# Designing a minibinder against UDP-N-acetyl-D-mannosamine dehydrogenase

The starting design is a 70-residue minibinder that lays a strand along a strand of its target, UDP-N-acetyl-D-mannosamine dehydrogenase from Methanosarcinales. Every structure and outcome here is a computational prediction, with nothing measured.

Target sequence: MILESTVYPGVTEEIVKPILEESGLRCGKDFKVAYSPERINPGDYVHALQSITKIVSGMDEETTDIVSKLYERITTVYTAKDIRTAEAAKVIENIQRDLNIALMNELSIIFEKMGLNTGDVLDAASTKWNFHRYSPGLVGDGCAVSNE

Starting binder: GSARWALRIKARLFKFGDNYIVDVYIAMVRGRDGRYEDPEYSPRIVFIFKDKEKAERLLAYVEEYARRLQ

Structure prediction before any mutation:
């Protein structure tokens, strides 16, 4: 089956920018570029969008400032160091979700062989305040987590 | 069931302060009953122009590119 197109470090600058420069317009001369991952399509998940920090990054400081002011009108904005960093942040979010799903899938198979209900186990585990959530700050602040 | 993926590109042009913004939405969408739904994460690439006519050229180029994908 056709592999889905995903954002990865360099997509904006190495794929999109060259394609659009074939129009005859030059990045840095005729336009500036910025990247911001969209987490939810507006109109479908308006409530969740209003509660989500939006990551933005431009090709330079002026561009980042303009885009930050644009999105600050609708939500909290975090400015990433550069476009590649913002792209990598989205990759990390997807990887973390995929790894956690894969872990749960493996554990469900093990629990079934042990005669355990995976849902009951997860309900019990979910009573811990930090279950199923990670952030760079929390990981960086918790030395015990980093030794795991 | 089988999953189908489609690439969606949407763009719009608007003014913000002294800048003309071409906002490009790029998504892979998946239909559940043969229909396509937007994914939870969709990148936006923002092009910032001082010149309105150049912004309109980029918009037209992106819209033609998106049309050819269908």
């Amino acid at each position: 089956m056709i592999l889905e197109s995903t954002v990865y470090p360099g997509v904006t600058e190495e794929i999109v920018k060259p394609i659009l420069e074939e129009s005859g317009l030059r990045c840095g001369k005729d336009f500036k570029v910025a990247y911001s991952p969209e987490r939810i399509n507006p109109g479908d998940y308006v409530h969740a969008l209003q509660s989500i920090t939006k990551i933005v990054s431009g090709m330079d400081e002026e561009t980042t400032d303009i885009v930050s002011k644009l999105y600050e009108r609708i939500t909290t904005v975090y400015t990433a160091k550069d476009i590649r960093t913002a792209e990598a942040a989205k990759v990390i979010e997807n990887i973390q979700r995929d790894l956690n799903i894969a872990l749960m899938n493996e554990l469900s198979i093990i629990f079934e062989k042990m005669g355990l209900n995976t849902g009951d186990v997860l309900d019990a585990a979910s009573t811990k305040w930090n279950f199923h959530r990670y952030s760079p700050g929390l990981v960086g602040d918790g030395c015990a987590v980093s030794n795991e | 069931g089988s999953a189908r993926w489609a690439l969606r590109i949407k763009a719009r042009l608007f003014k913000f302060g002294d800048n003309y913004i071409v906002d490009v939405y790029i998504a892979m969408v998946r239909g559940r009953d043969g229909r396509y739904e937007d994914p939870e994460y969709s990148p936006r690439i923002v092009f910032i122009f001082k010149d309105k006519e150049k912004a309109e050229r980029l918009l037209a180029y992106v819209e033609e590119y998106a049309r050819r994908l269908q």

The binder's third strand forms backbone hydrogen bonds with the target's Lys32, Ala34, Ser36 and Glu38. On one side, this strand and the binder's helix cover a hydrophobic target patch around Leu20, Leu25 and Phe31. On the other, the binder's Phe14 and Phe16 rest against target Leu70. Each candidate alters the current lead, the best design so far, and is compared with it.

## The pairing strand and the binder's helix

The first candidate combines A6V with P43A and is predicted to stabilize the complex, so it becomes the current lead. Binder position 6, in the first strand, has no lasting contact either way. Pro43, in the pairing strand, lay against target Val7 and Tyr35, whereas alanine only grazes the surface. The binder shifts, bringing its Leu7 and Ile26 onto target Ile15. Removing proline may let the strand settle, though neither change is tested alone.

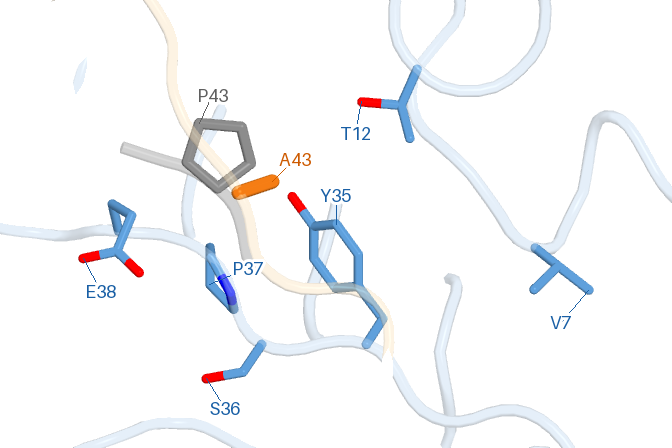
P43A near target Val7, Tyr35 and Glu38, with the old side chain gray, the new one orange and target residues blue. Throughout, dashed lines are the polar contacts of just the one model drawn; the discussion ignores those that don't recur across predictions.

Next come N19V and Y65L, which are predicted to destabilize the complex. Position 19, in the binder's second strand, only brushes target Ile66 with either residue. In the binder's helix, Tyr65 covered target Ile19, which the shorter leucine hardly reaches. That lost cover may be the cost.

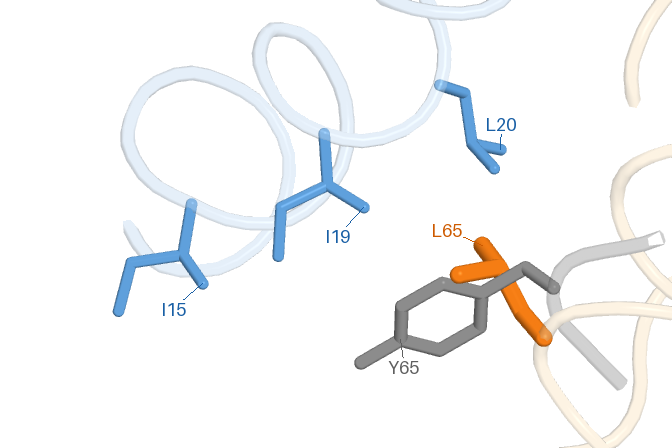
Y65L beside target Ile15, Ile19 and Leu20.

With F49Q and Y61F, the prediction is a less stable complex. Phe49, in the pairing strand, spanned target Leu25, Asp30 and Phe31, while polar glutamine keeps only Phe31. In the helix, Phe61 touches more hydrophobic surface but lacks tyrosine's hydrogen bond to the target's Glu22 backbone. Either loss could contribute.

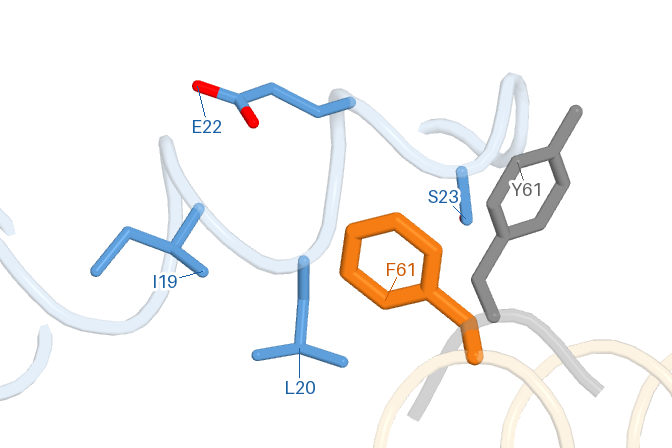
Y61F among target Ile19, Leu20, Glu22 and Ser23.

Pairing F47L with L58F leaves predicted stability about the same. Leu47, in the pairing strand, gives up target Val16 and Val33, while Phe58 in the helix adds Leu20 and Ser23 to its Leu25 contact. One may make up for the other.

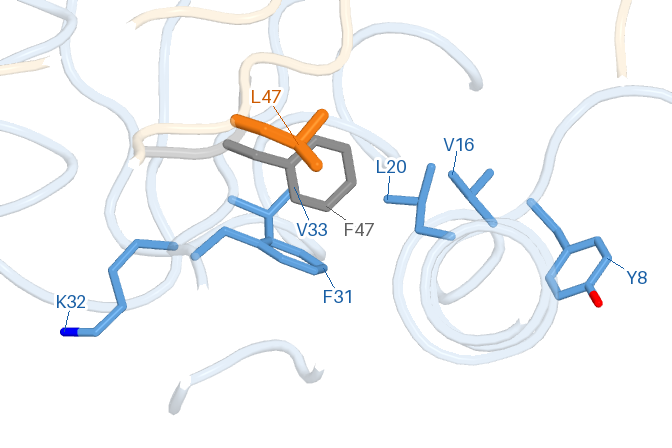
F47L facing target Val16, Leu20, Phe31 and Val33.

K54V and V62I, both in the helix, are predicted to destabilize the complex severely. The binder's Lys54 lay along target Leu25 and formed a salt bridge with Asp30. Valine keeps Leu25 but has no charge, and binder Phe49 also slips off Leu25. Position 62 meets target Ile19 either way, so the lost salt bridge is the likelier culprit.

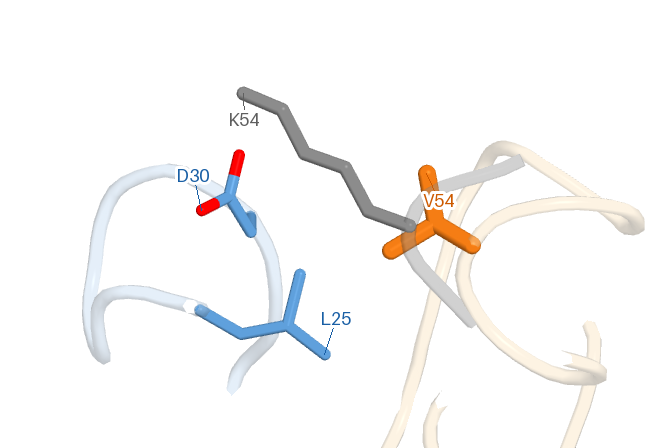
K54V next to target Leu25 and Asp30.

## Around the target's Glu38

Changing the pairing strand with S42A and R44H is predicted to stabilize the complex, and both carry forward. Ala42 regains the backbone hydrogen bond to target Glu38 seen in the starting design. His44 stays paired with target Ser36. It gives up arginine's salt bridge to Glu38, but also removes a positive charge from beside the target's Lys54. Better pairing and less repulsion may outweigh the lost bridge.

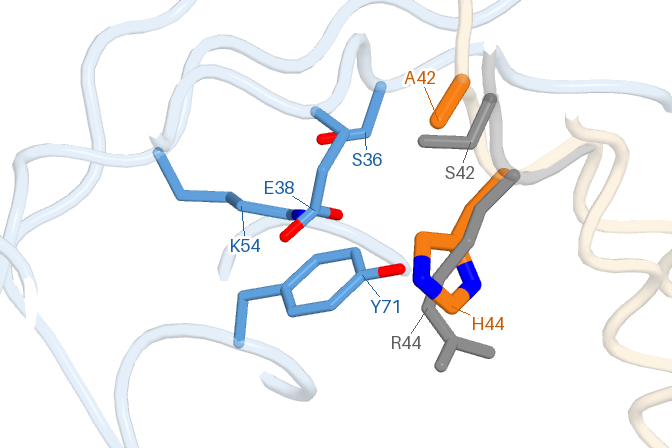
R44H and S42A alongside target Ser36, Glu38 and Lys54.

D23E and I26A, in the second strand, have little net effect on predicted stability. The longer Glu23 reaches a hydrogen bond with target Tyr71, while Ala26 loses most of isoleucine's contact with target Ile15. The current lead stays.

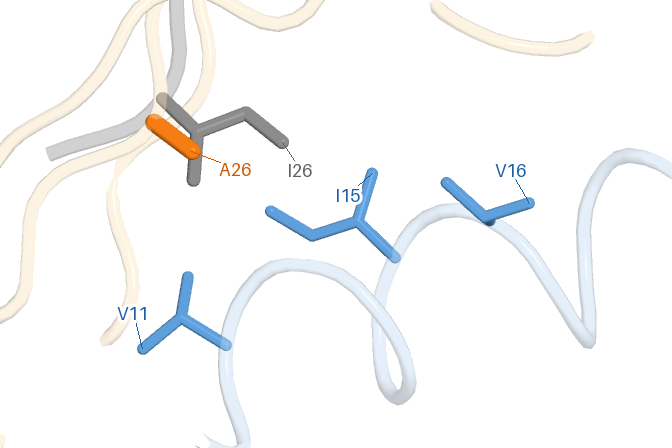
I26A near target Val11, Ile15 and Val16.

The loop before the pairing strand takes P39K and Y41L, and the complex is predicted to be about as stable as before. Lys39 forms a salt bridge with target Glu38. Leu41 trades tyrosine's hydrogen bond to target Thr12 for hydrophobic contact with Val11.

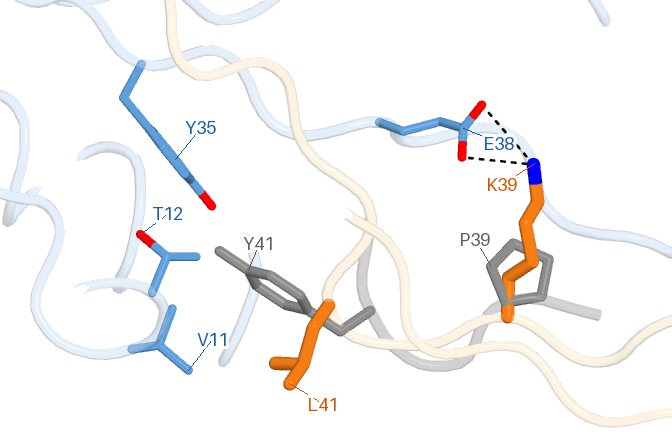
Y41L and P39K with target Val11, Thr12, Tyr35 and Glu38.

## The hydrophobic patch and its rim

For I9W with F47A, the model predicts stabilization, making this candidate the current lead. Ile9, in the first strand, scarcely reached target Ile19, but tryptophan covers both Val16 and Ile19. Ala47 withdraws from target Leu20 and Val33, keeping Phe31. The binder moves, and its Ile26 now meets target Thr6 and Val16. Shrinking one side chain may make room for the other, although their effects cannot be separated.

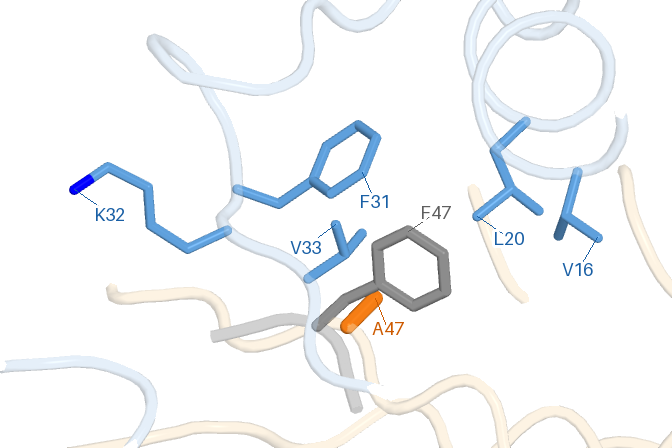
F47A opposite target Val16, Leu20, Phe31 and Val33.

A candidate carrying F49W and L58Y is predicted to be far less stable. Trp49 touches the same target residues as phenylalanine, while Tyr58 leaves target Leu25 for Phe31. The binder's Glu40 also loses its backbone hydrogen bond to target Lys90. Phenylalanine at 58 was tolerated earlier, so size alone there is a poor explanation. Enlarging both residues together may crowd the patch.

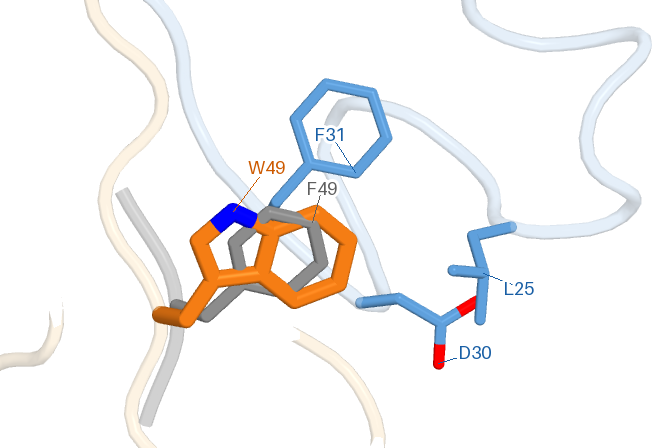
F49W against target Leu25, Asp30 and Phe31.

Y41L returns, now with Y61I, and the pair is predicted to destabilize the complex. In this lead, binder Tyr41 lies against target Asn94, Asp141 and Gly142. Leucine loses those contacts, keeping the backbone hydrogen bond to Thr6. Ile61 stays against target Glu22 and Ser23 but cannot hydrogen bond to Glu22. These contacts do not settle which change matters more.

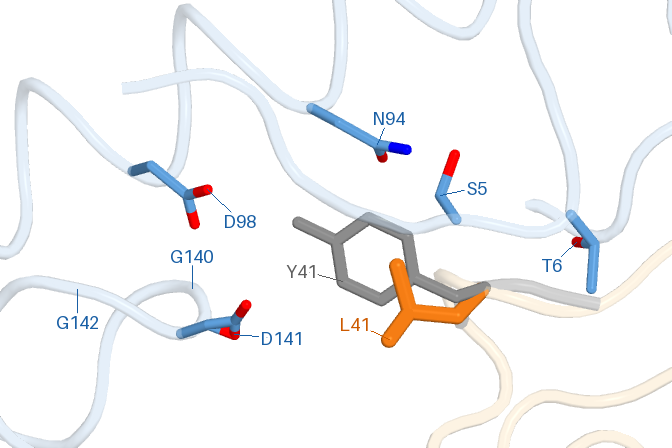
Y41L near target Thr6, Asn94, Asp141 and Gly142.

Together, I48V and Y61A make little difference to predicted stability. Val48, in the pairing strand, preserves the backbone bond to target Lys32 and the contact with Ile66. Ala61 touches only target Ser23, which suggests that the Glu22 hydrogen bond is dispensable and does not by itself explain the earlier losses.

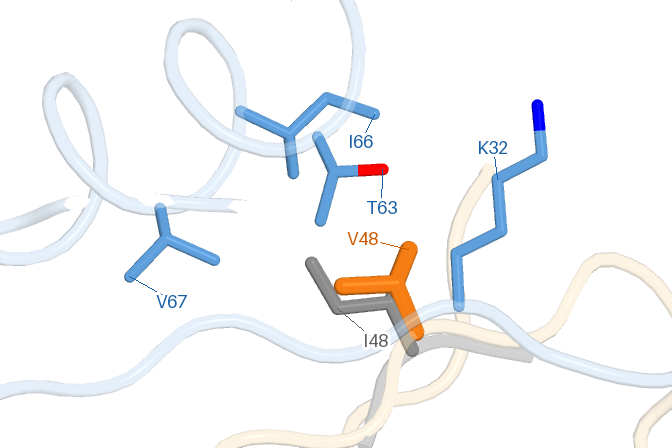
I48V beside target Lys32, Thr63, Ile66 and Val67.

## Facing the target's helix around Val67

L7K with V46Y is predicted neither to stabilize nor to destabilize the complex appreciably. Position 7, in the first strand, just skims target Thr6 either way. In the pairing strand, Tyr46 reaches beyond target Val67 to Leu70 and Tyr71, hydrogen bonding to the latter, without an overall gain.

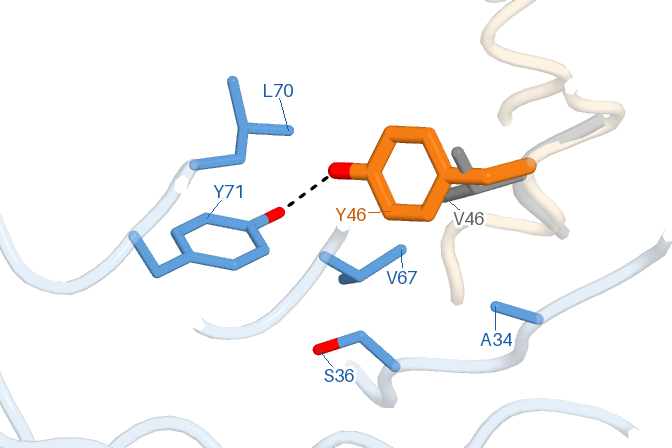
V46Y with target Ala34, Val67, Leu70 and Tyr71.

Predicted stability also holds level with V46M and I48N. Flexible Met46 adds contacts with target Ala34 and Tyr71. Asn48 exchanges hydrophobic contact with target Ile66 for a side-chain hydrogen bond to the Lys32 backbone. Both retain their strand pairing.

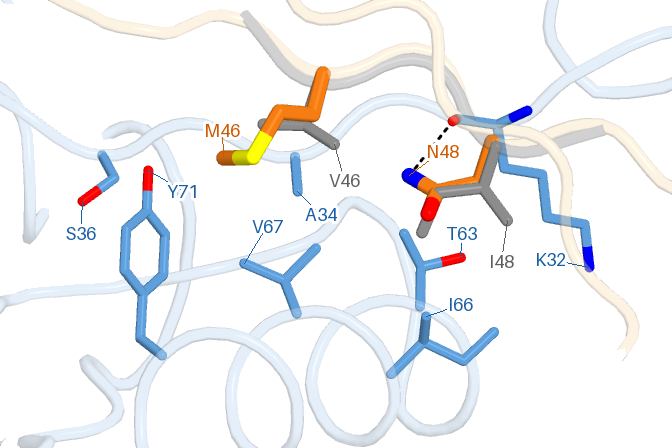
V46M and I48N near target Lys32, Ala34, Ile66 and Tyr71.

Trying V46Q and I48R gives a complex predicted to be roughly as stable as the current lead's. Gln46 hydrogen bonds to target Ser36 and Tyr71. Arg48 forms a salt bridge with target Glu62 and a hydrogen bond with Thr63, but sits near the positive Lys32. The backbone bonds survive again, and probably matter more than these side chains.

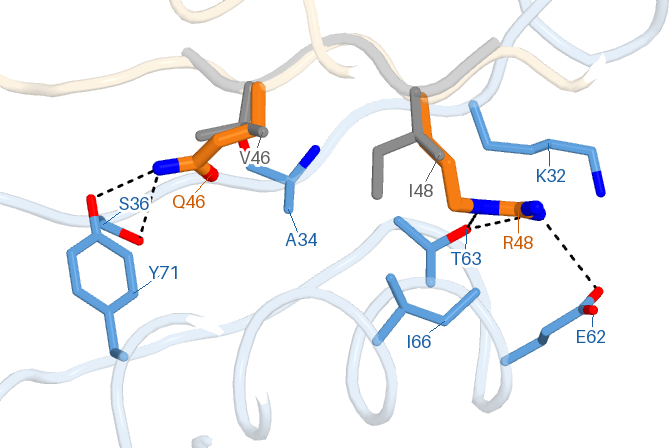
I48R and V46Q among target Lys32, Ser36, Glu62, Thr63 and Tyr71.

## The binder's loops and sheet

Y41N and I45F leave the predicted complex essentially as stable as it was. Asn41 loses tyrosine's packing but keeps the backbone bond to target Thr6 and adds a hydrogen bond to Ser5, so an aromatic ring seems optional here. Phe45, in the pairing strand, adds target Val11 and Tyr35 to the existing Thr12 and Val16 contacts.

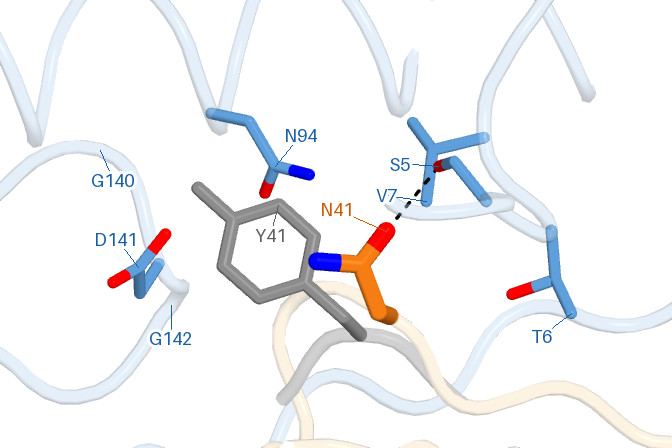
Y41N near target Ser5, Thr6, Asn94 and Asp141.

Destabilization is predicted for F14E with A47F. Charged Glu14, in the first strand, largely abandons the hydrophobic target Leu70. Phe47 recovers target Leu20 and Val33, but the binder's loop loses its backbone bonds to target Thr6 and Lys90. The restored ring may fit poorly alongside binder Trp9, though uncovering Leu70 could also explain the result.

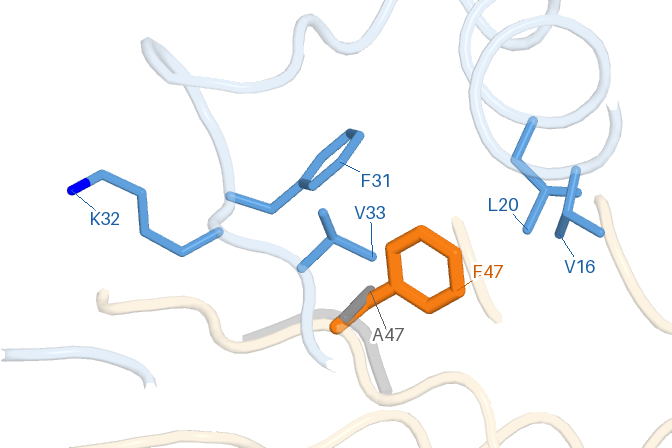
A47F facing target Val16, Leu20, Phe31 and Val33.

The loop changes W5F and E40D bring no clear shift in predicted stability. Phe5 touches target Glu4, where tryptophan met Asp141. Binder Glu40 lay against target Ile40 and Pro42, with hydrogen bonds to Asn41 and Lys90. The shorter aspartate instead forms salt bridges with target Lys90 and Arg97 and a backbone bond to Asn94, apparently an even trade.

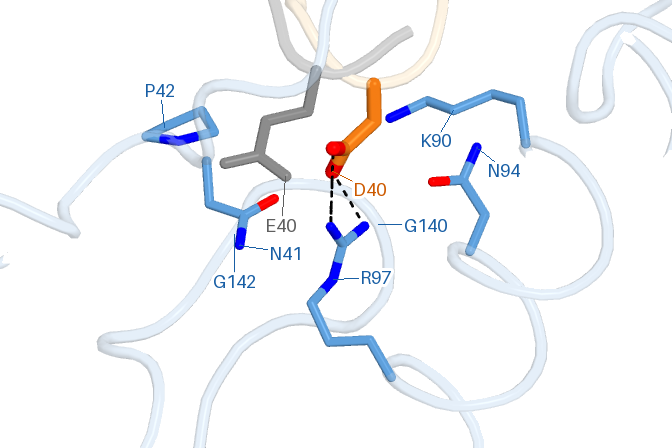
E40D among target Asn41, Pro42, Lys90, Asn94 and Arg97.

## The complete interface

The best design carries A6V, I9W, S42A, P43A, R44H and F47A. Its interface is modelled with confidence, and the complex is predicted to be far more stable than the starting one.

Final binder: GSARWVLRWKARLFKFGDNYIVDVYIAMVRGRDGRYEDPEYAAHIVAIFKDKEKAERLLAYVEEYARRLQ

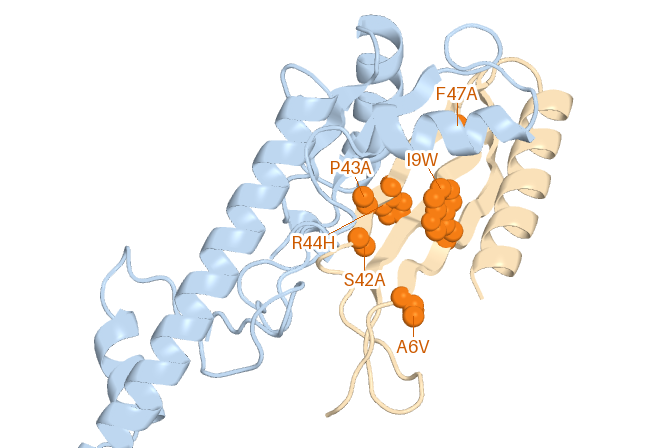
The final complex, with the target pale blue, the binder pale orange and side chains that differ from the start as orange spheres.

The predictions favor a binder whose positions 42, 44, 46 and 48 pair through the backbone with target Glu38, Ser36, Ala34 and Lys32. Alanines at 42 and 43 and histidine at 44 suit this strand, without a proline or a positive charge beside the target's Lys54. Positions 46 and 48 accept varied side chains, and extra contacts there bring no clear predicted gain.

Over the hydrophobic patch, the favored arrangement is a large Trp9 on target Val16 and Ile19 together with a small Ala47. Binder Phe49 and Leu58 cover target Leu25, and binder Lys54 supplies a positive charge for target Asp30. The predictions also favor keeping aromatic side chains at binder 14, against target Leu70, and at 65, against target Ile19.

Since every change came with a partner, these preferences remain inferences. The combinations most worth avoiding, by their predicted cost, are removing the binder's Lys54 charge while enlarging position 62, and enlarging positions 49 and 58 together.